The binder covers a surface of the target made of an exposed N-terminal strand, a largely hydrophobic helical face with acidic residues at one end, and a short stretch of strand near the C-terminus. The target is a winged helix-turn-helix transcriptional regulator from Candidatus Borkfalkia, possibly a single domain of it.

Target sequence: MRAIRLESMQNLHVAELNVLVILIDRLGTESKRLDYAELAEELGYSRNTIKYNIDKLAEAGLISKAGGKLTVIQDIFVEMPTG

Starting design, a 94-residue minibinder: PLRIYIVLYRSAGSRASSRGSSRRALRVMLKLIQAAVRIYREAKDRDPEEIVEEIREKFEEVLEEYGDDVDVDVIVIVDKDGEIYVRIKVSDRQ

Modelled complex:
């Protein structure tokens, strides 16, 4: 079971945080192409706002953009102790 | 240094889930995470037990405002090392 380290998210603006969370929800550990218009509709943002914030997350090193596919950088996760 | 970790669970949507109910579950999840991040930013040098109480209080406020038609289960634990774990499970109601 994986937990998200809040330290990794502490400096994000709210729009960046919202986009990161929906990416974690949709991607998990996978790398895949996502429809920015669909993400925009779900968050109540414009498509340009989604693109801007995805670019900011990539610049911050929290996601990877490669070949049109998105991946959440796994360093933000930690294995949760079961105890 | 204070460490806070969040575990998110969403129930797999069945065929009955709609875009409207999925969006409400997403909104609740986002609001809970926003509250947790805000508490984390302001929490340095604070006692972990005090932070846990603030998390619980703020999460209740979010759920009162946004929690209609969404089932949310939250568990907040402080382990022996003072690390805080917040488990958020969100599912569509009905």
């Amino acid at each position: 079971m994986r937990a998200i380290r809040l330290e990794s998210m502490q400096n994000l603006h709210v729009a960046e945080l919202n986009v990161l969370v929906i990416l974690i929800d949709r991607l998990g550990t996978e790398s895949k192409r996502l429809d920015y218009a669909e993400l925009a509709e779900e968050l109540g943002y414009s498509r340009n706002t989604i693109k801007y914030n995805i670019d900011k997350l990539a610049e911050a090193g929290l996601i990877s953009k490669a070949g049109g596919k998105l991946t959440v950088i796994q360093d933000i996760f930690v294995e949760m102790p079961t105890g | 240094p204070l460490r806070i970790y969040i575990v998110l669970y969403r129930s797999a949507g069945s065929r009955a889930s709609s875009r409207g109910s999925s969006r409400r579950a997403l909104r609740v999840m986002l609001k809970l995470i926003q509250a947790a991040v805000r508490i984390y930013r302001e929490a340095k040098d604070r006692d972990p037990e005090e932070i846990v109480e603030e998390i619980r209080e703020k999460f209740e406020e979010v759920l009162e405002e946004y929690g209609d038609d969404v089932d949310v289960d939250v568990i907040v634990i402080v382990d022996k090392d003072g690390e805080i774990y917040v488990r958020i499970k969100v599912s569509d109601r009905q």

All structures and effects on binding described here are computed rather than measured.

The binder's first strand pairs with the target's, with backbone hydrogen bonds from binder I4 to target L6 and from binder I6 to target I4. Its first helix lies across the helical face, and its third strand reaches target M80 and P81. Each variant mutates the baseline, the best design so far, and is compared with it.

## Variant 1: A36K, Y85E

A36, on the first helix, grazes target L6, while Y85 rests on target M80 and P81. Charging both positions brings a large predicted loss, and neither mutation is kept. The variant cannot be placed reliably on the target, so its contacts are unknown. Charge beside hydrophobic side chains is plausibly costly, but either mutation could be responsible.

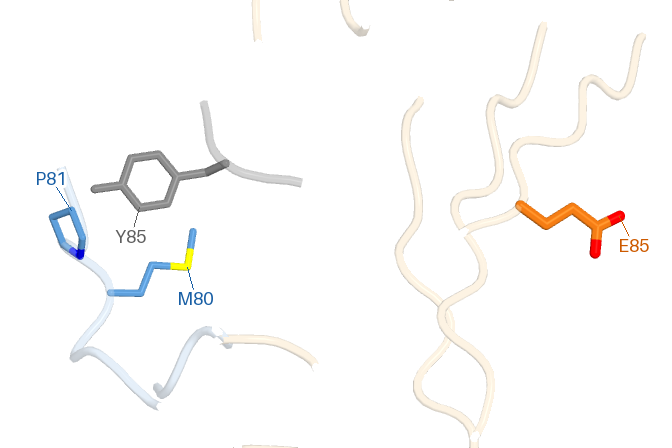
Y85E near target M80 and P81, with the variant overlaid on the baseline pose, the old side chain gray, the new one orange and target residues blue. These views use one predicted model apiece and draw its polar contacts as dashes; only those that persist from model to model count as bonds in the text.

## Variant 2: Y40F, R41H

Y40 lies against target L6, E7 and Q10, and R41 hydrogen-bonds to the target backbone at Q10 and L12. The pair is predicted to weaken binding and is dropped. F40 retains the tyrosine's partners, whereas H41 only brushes target Q10. This points to the loss of arginine, whose long side chain can donate hydrogen bonds to separate backbone carbonyls.

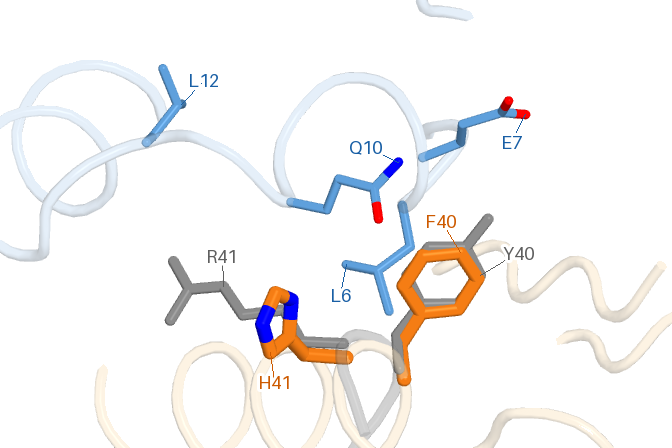
Y40F and R41H beside target L6, E7, Q10 and L12.

## Variant 3: A36M, Y40D

A36 scarcely reaches target L6, which Y40 covers along with E7 and Q10. The result is a predicted loss, so the baseline stands. M36 now presses on target L6, and D40 touches it too and hydrogen-bonds to target Q10, but leaves E7. Replacing a broad ring with a short acid near that glutamate may outweigh the added contacts.

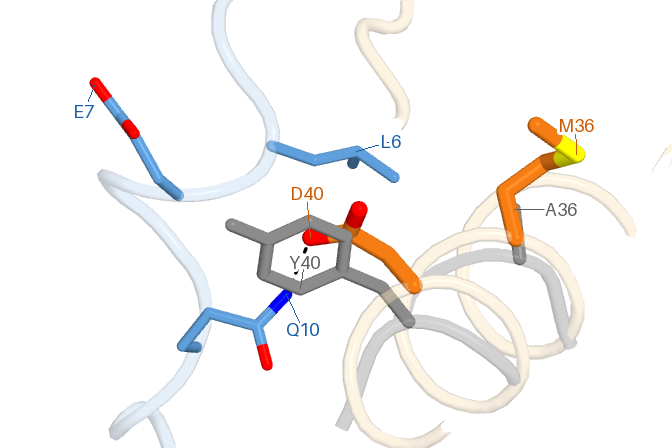
Y40D and A36M with target L6, E7 and Q10.

## Variant 4: V7E, Y85I

V7, on the pairing strand, sits among target M1, A3 and M80, and Y85 covers target M80 and P81. Predicted binding is essentially unchanged, and the variant is set aside. E7 gives up target M1 and I85 gives up target P81, suggesting that those contacts contribute little.

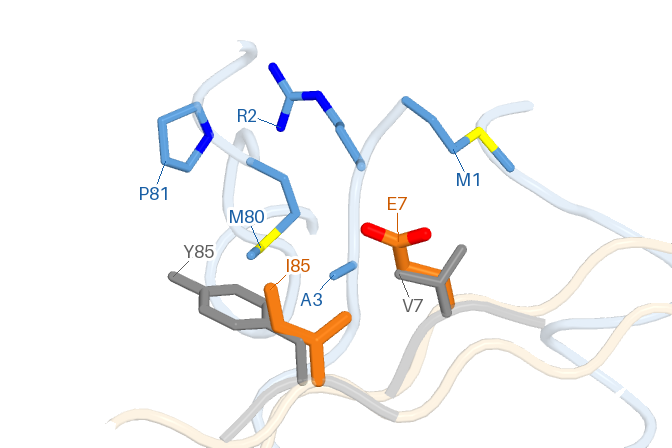
V7E and Y85I with target M1, A3, M80 and P81.

## Variant 5: I33M, R87H

I33 meets target L17 and V21 on the helical face, and R87 leans on target M80. Together the mutations are predicted to strengthen binding, and both enter the baseline. M33 keeps target V21 and exchanges L17 for M9, while H87 has no stable partner. Flexible, unbranched methionine may fit this hydrophobic patch better, although its effect cannot be separated from that of R87H.

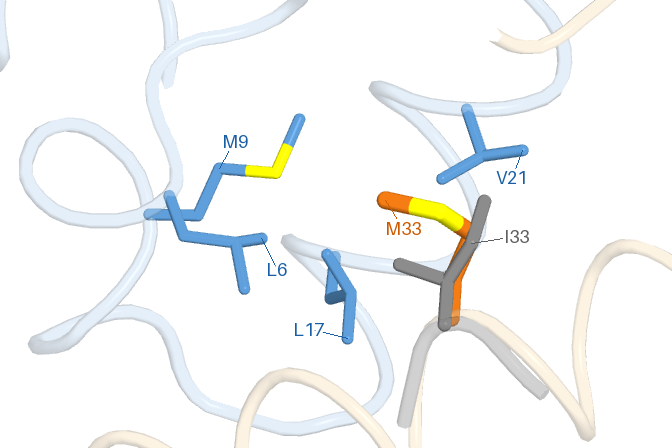
I33M among target L6, M9, L17 and V21.

## Variant 6: R23M, Y40W

R23 touches target E41 and hydrogen-bonds to its backbone, and Y40 spans target L6, E7 and Q10. A predicted loss follows, and neither mutation is retained. M23 only skims target E41 and E42, and W40 loses target Q10. Removing a positive charge near the acids or enlarging the ring could each explain it.

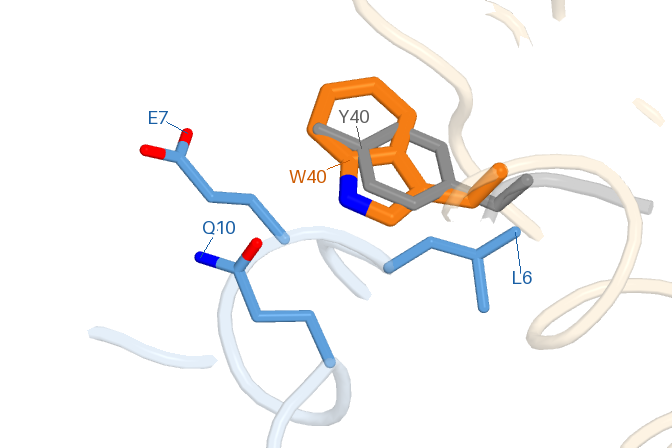
Y40W beside target L6, E7 and Q10.

## Variant 7: R41V, Y85L

These mutations replace the arginine bonded to the target backbone at Q10 and L12 and the tyrosine on target M80 and P81. Binding is predicted to weaken, leaving the baseline in place. V41 touches target Q10, but its side chain cannot form hydrogen bonds, and L85 loses steady contact. As in variant 2, the missing arginine is a likely cause, though Y85L may contribute.

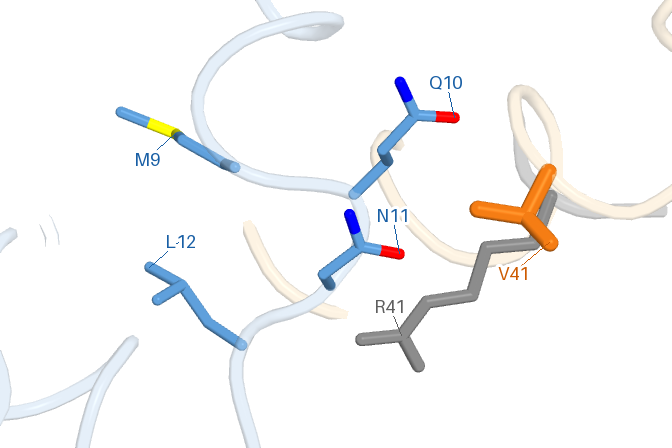
R41V with target M9, Q10, N11 and L12.

## Variant 8: D68K, I77L, E83D, Y85F

Of the original residues, only Y85 consistently contacts the target, at M80 and P81. The combination yields a predicted gain, and all four mutations are carried forward. F85 stays on target M80, the other three remain off the interface, and binder L26 picks up target E42. Phenylalanine suits a methionine neighbor, but the contacts do not clearly explain the gain.

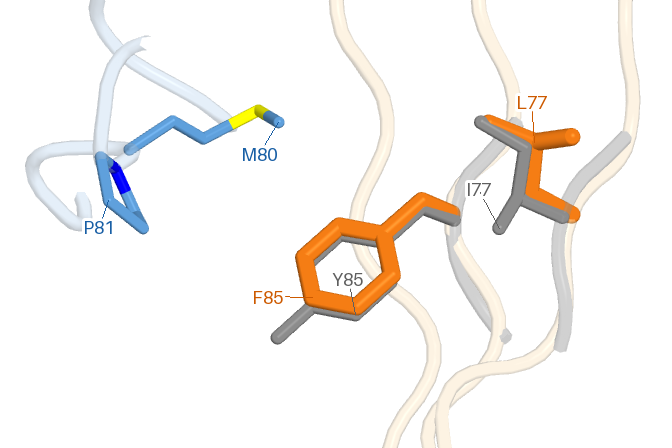
Y85F and I77L, shown with target M80 and P81.

## Variant 9: R23Y, K44T

R23 hydrogen-bonds to the backbone of target E41, and K44, in a loop, lightly touches target Q10. The prediction hardly moves, and the baseline is retained. Y23 settles against target E42, while T44 has no lasting contact. The hydrogen bond from R23 thus appears replaceable.

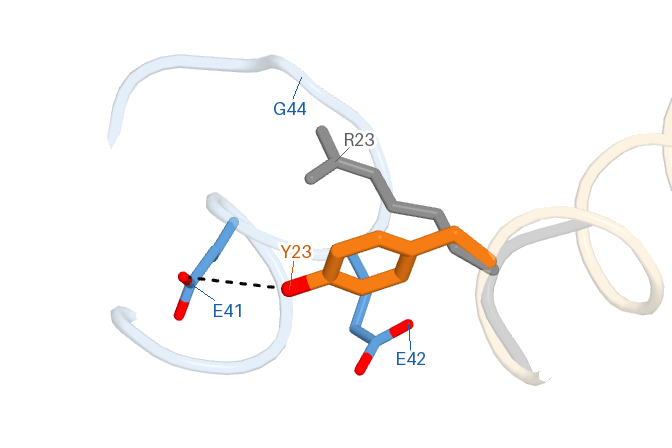
R23Y near target E41, E42 and G44.

## Variant 10: V37F, Y40F, R41Y, H87M

V37 nestles among target L6, M9 and L17, and Y40 covers target L6, E7 and Q10. R41 holds the target backbone at Q10 and L12, and H87 touches target M80 in this baseline. The predicted loss is large, and the set is discarded.

F37 trades target L6 for L12, F40 keeps its partners, Y41 merely grazes target N11, and M87 disengages. Binder M33 also loses target M9. A ring at position 37 may crowd the helix, compounding the loss of the arginine's hydrogen bonds.

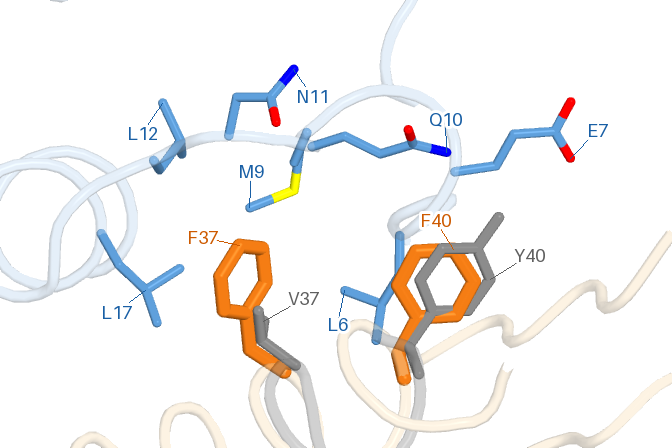
V37F and Y40F with target L6, E7, M9, Q10, L12 and L17.

## Variant 11: V7L, L26D, L30G, A36L

V7 contacts target M1, A3 and M80. Along the helix, L26 meets target I22 and E42, L30 meets target N18 and V21, and A36 skims target L6. These mutations are predicted to weaken binding and are not adopted.

L7 loses target M80, while L36 fills in against target L6. D26 forms a salt bridge with target R26 but sits close to the target's acidic D25 and E42, and G30 surrenders most of the leucine's packing. Charge repulsion and a helix-destabilizing glycine are both plausible causes.

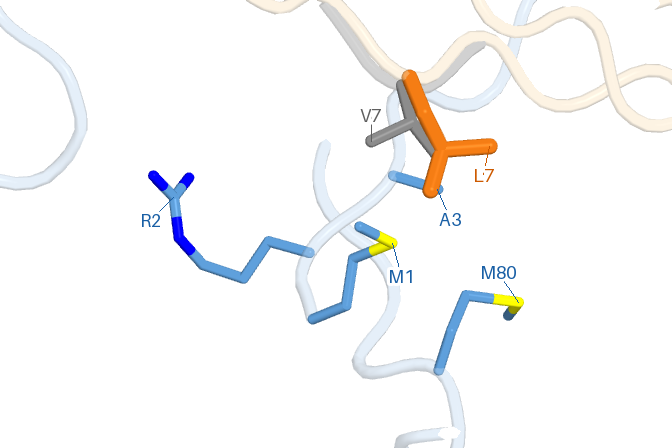
V7L beside target M1, R2, A3 and M80.

## Variant 12: I4L, F85L

Binder I4 meets target L6 through both backbone and side chain, and F85 rests on target M80. There is no appreciable predicted change, so the baseline stays. L4 preserves both interactions, while L85 only brushes target M1 and M80. The strand pairing seems to accept a similar aliphatic residue, and a ring at position 85 looks optional.

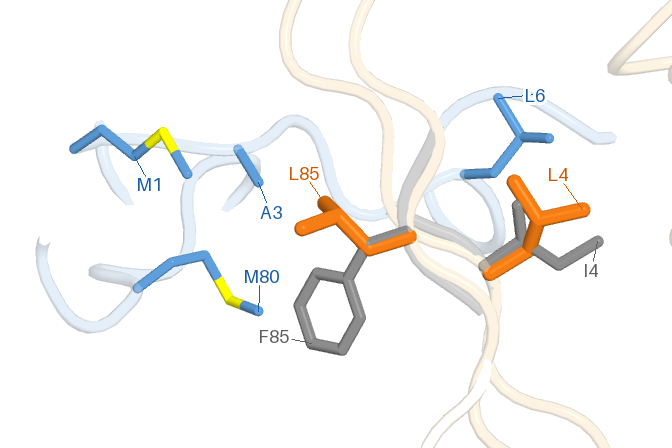
I4L and F85L with target M1, A3, L6 and M80.

## Variant 13: V7R, Y9R

V7 lies among target M1, A3 and M80, whereas Y9 has no steady partner in this baseline. Predicted binding stays about level, and neither mutation is kept. The binder shifts, with neither arginine engaged, and binder I4 loses its pairing with target L6. New contacts, including binder L2 on target V78 and binder I75 on target M80, may compensate.

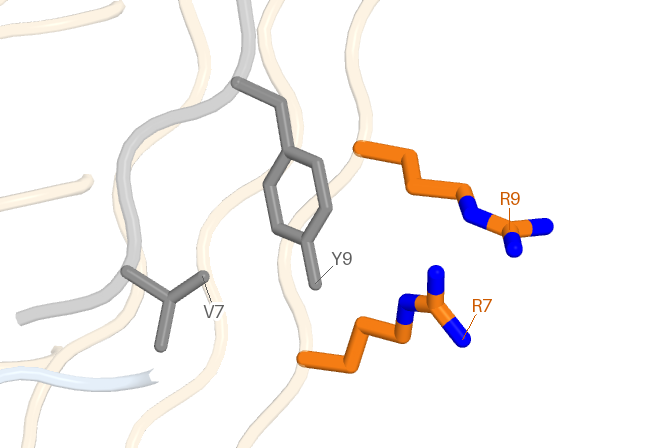
V7R and Y9R, with the old binder overlaid on the new pose and no target residue near enough to draw.

## Variant 14: Y5I, S18T

Y5 lies against target R5 and V78, while S18 is in a loop without stable target contact. The variant shows a predicted loss and is dropped. I5 keeps target V78 but swaps R5 for A3, and T18 remains unengaged. Binder F85 leaves target M80, and binder L8 gains a backbone hydrogen bond to target R2. The tyrosine's packing against arginine may be hard to replace in this pose.

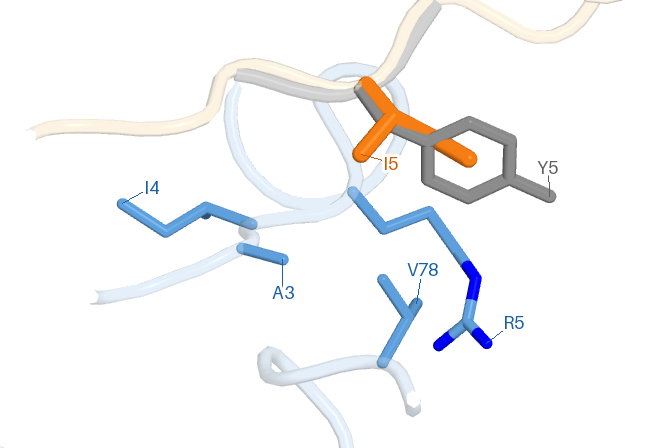
Y5I with target A3, I4, R5 and V78.

## Variant 15: V7Y, Y9L, Y40K, K44N

V7 touches target M1, A3 and M80, and Y9 has no regular partner. Y40 covers target L6, E7 and Q10, the last of which K44 grazes. The set is neutral in the prediction and is not carried forward.

Y7 adds target R2, L9 skims target M1, and N44 is unengaged. K40 retains the tyrosine's partners and hydrogen-bonds to target Q10. Lysine's long chain may stand in for the ring, with a charge that suits target E7 better than aspartate's does.

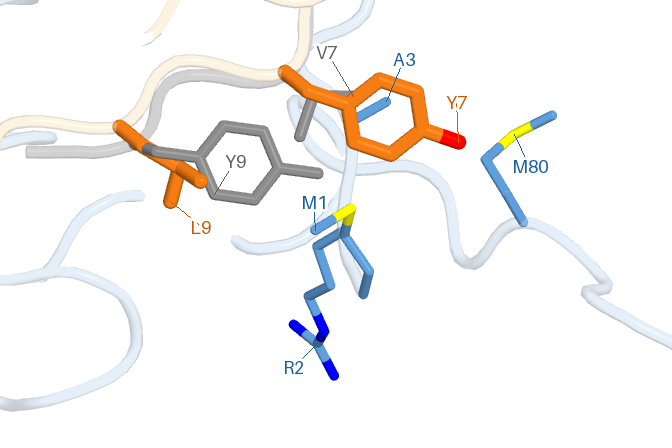
V7Y and Y9L near target M1, R2, A3 and M80.

## Variant 16: I4N, Y5M, M29T, K80R

Binder I4 pairs with target L6, Y5 lies on target R5 and V78, M29 touches target D25, and K80 is off the interface. Neither a gain nor a loss is predicted, and the baseline holds. The binder moves, leaving N4, M5 and R80 without steady contacts and T29 just reaching target V21. Binder I6 also loses its strand pairing, while binder S21 gains hydrogen bonds to target D25. Because the pose differs, this says little about tolerance within the original one.

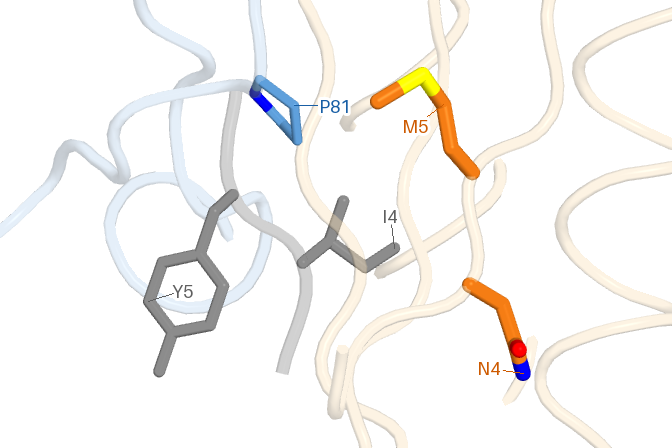
Y5M and I4N with target P81, the old binder overlaid on the new pose.

## Variant 17: E60L, K89E

Neither E60, on the second helix, nor K89, on the third strand, has a stable contact with the target. The pair is predicted to strengthen binding, and both mutations join the baseline. L60 and E89 also stay off the interface, and binder R41 loses its packing on target Q10 while keeping its hydrogen bonds. The contacts do not explain this gain; an effect on the binder's own fold is possible.

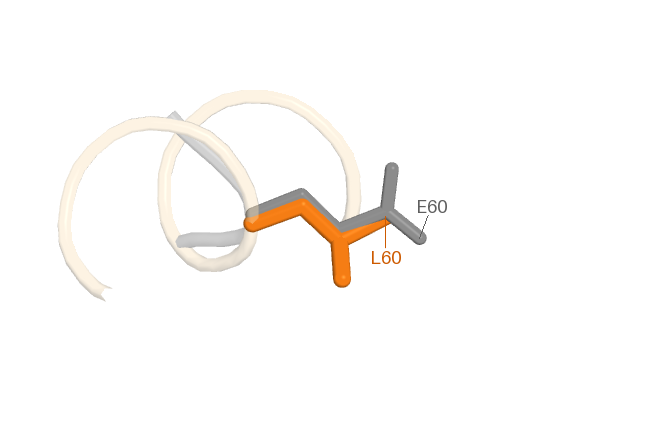
E60L, with no target residue close enough to show.

## Variant 18: L26F, R93P

L26 sits against target I22 and E42, and R93, near the binder's C-terminus, has no regular partner. The outcome is a predicted loss, and both mutations are left out. F26 spreads over target V21, I22, D25, E42 and L43, and P93 stays unengaged, but binder Q34 loses target V14 and L17. The larger ring may gain local contact at the expense of the helix's fit farther along, though the proline could also matter.

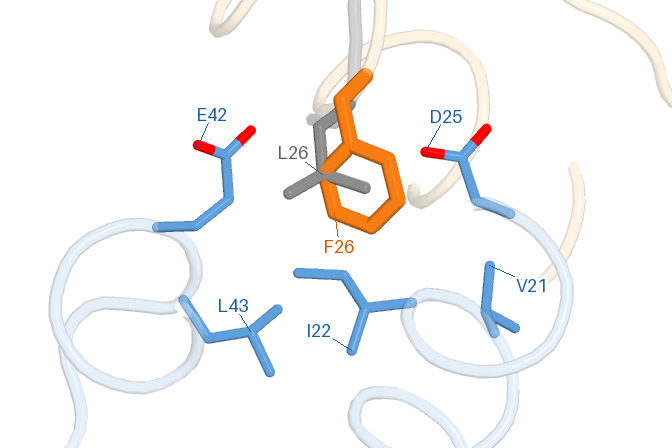
L26F among target V21, I22, D25, E42 and L43.

## Variant 19: V7H, L8W, Y40V, R41H

V7 contacts target M1 and A3, and L8 brushes target I4 and V21. Y40 covers target L6, E7 and Q10, while R41 bonds to the target backbone at Q10 and L12. Binding is predicted to weaken sharply, so the baseline is unchanged.

H7 adds a hydrogen bond to the backbone of target R2, and W8 reaches target I4, V21 and I24. However, V40 keeps only target L6, H41 bonds only to target Q10, and binder L26 and M29 lose target I22 and D25, respectively. The strand's new contacts apparently fail to offset those lost along the helix.

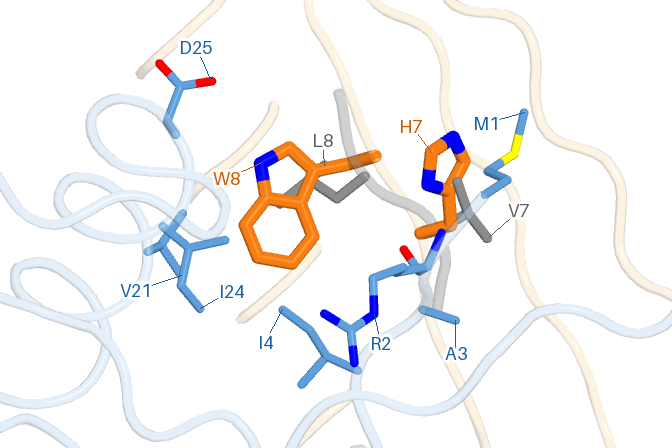
V7H and L8W with target M1, R2, A3, I4, V21 and I24.

## The resulting design

Variant 17 is the best design overall, with a large predicted gain over the start. It carries I33M, E60L, D68K, I77L, E83D, Y85F, R87H and K89E.

Final sequence: PLRIYIVLYRSAGSRASSRGSSRRALRVMLKLMQAAVRIYREAKDRDPEEIVEEIREKFLEVLEEYGKDVDVDVIVLVDKDGDIFVHIEVSDRQ

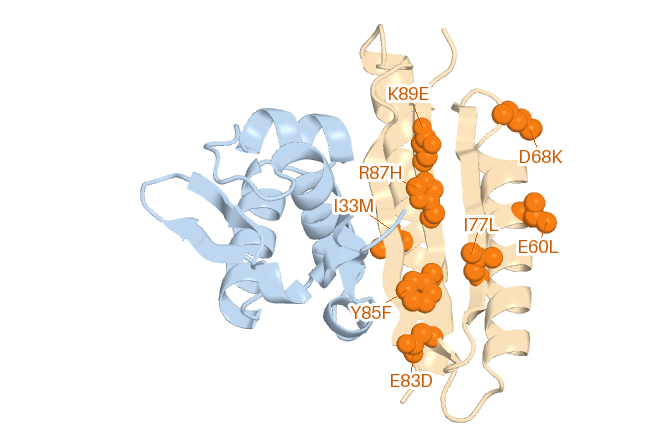
The final complex, with the target pale blue, the binder pale orange and side chains that differ from the start as orange spheres.

## What the target wants from a binder

The predictions favor a paired strand beside a closely fitted helix. On the binder's strand, aliphatic residues at positions 4 and 6 cover target L6, Y5 lies on target R5 and V78, and R10 forms a salt bridge with target D25. Position 7 is more permissive. On the third strand, F85 and H87 meet target M80 and M1, respectively, and position 85 can also be aliphatic.

On the helix, the favored residues are the medium-sized hydrophobics L26, L30, M33 and V37, which together cover target L6, M9, L17, V21 and I22. Binder Q34 adds a hydrogen bond to target N18. Position 40 suits tyrosine, or possibly lysine, spanning target L6, E7 and Q10. Position 41 favors arginine bonded to the target backbone: every variant replacing it shows a predicted loss, although none changes it alone.

Since all mutations come in combinations, the cautions are likewise inferences. The predictions argue against bulky rings at binder positions 26 and 37, glycine at 30, acids at 26 or 40 near the target's own acids, and charging 36 and 85 together. They favor preserving the fit of the whole helix over adding contacts at any one site.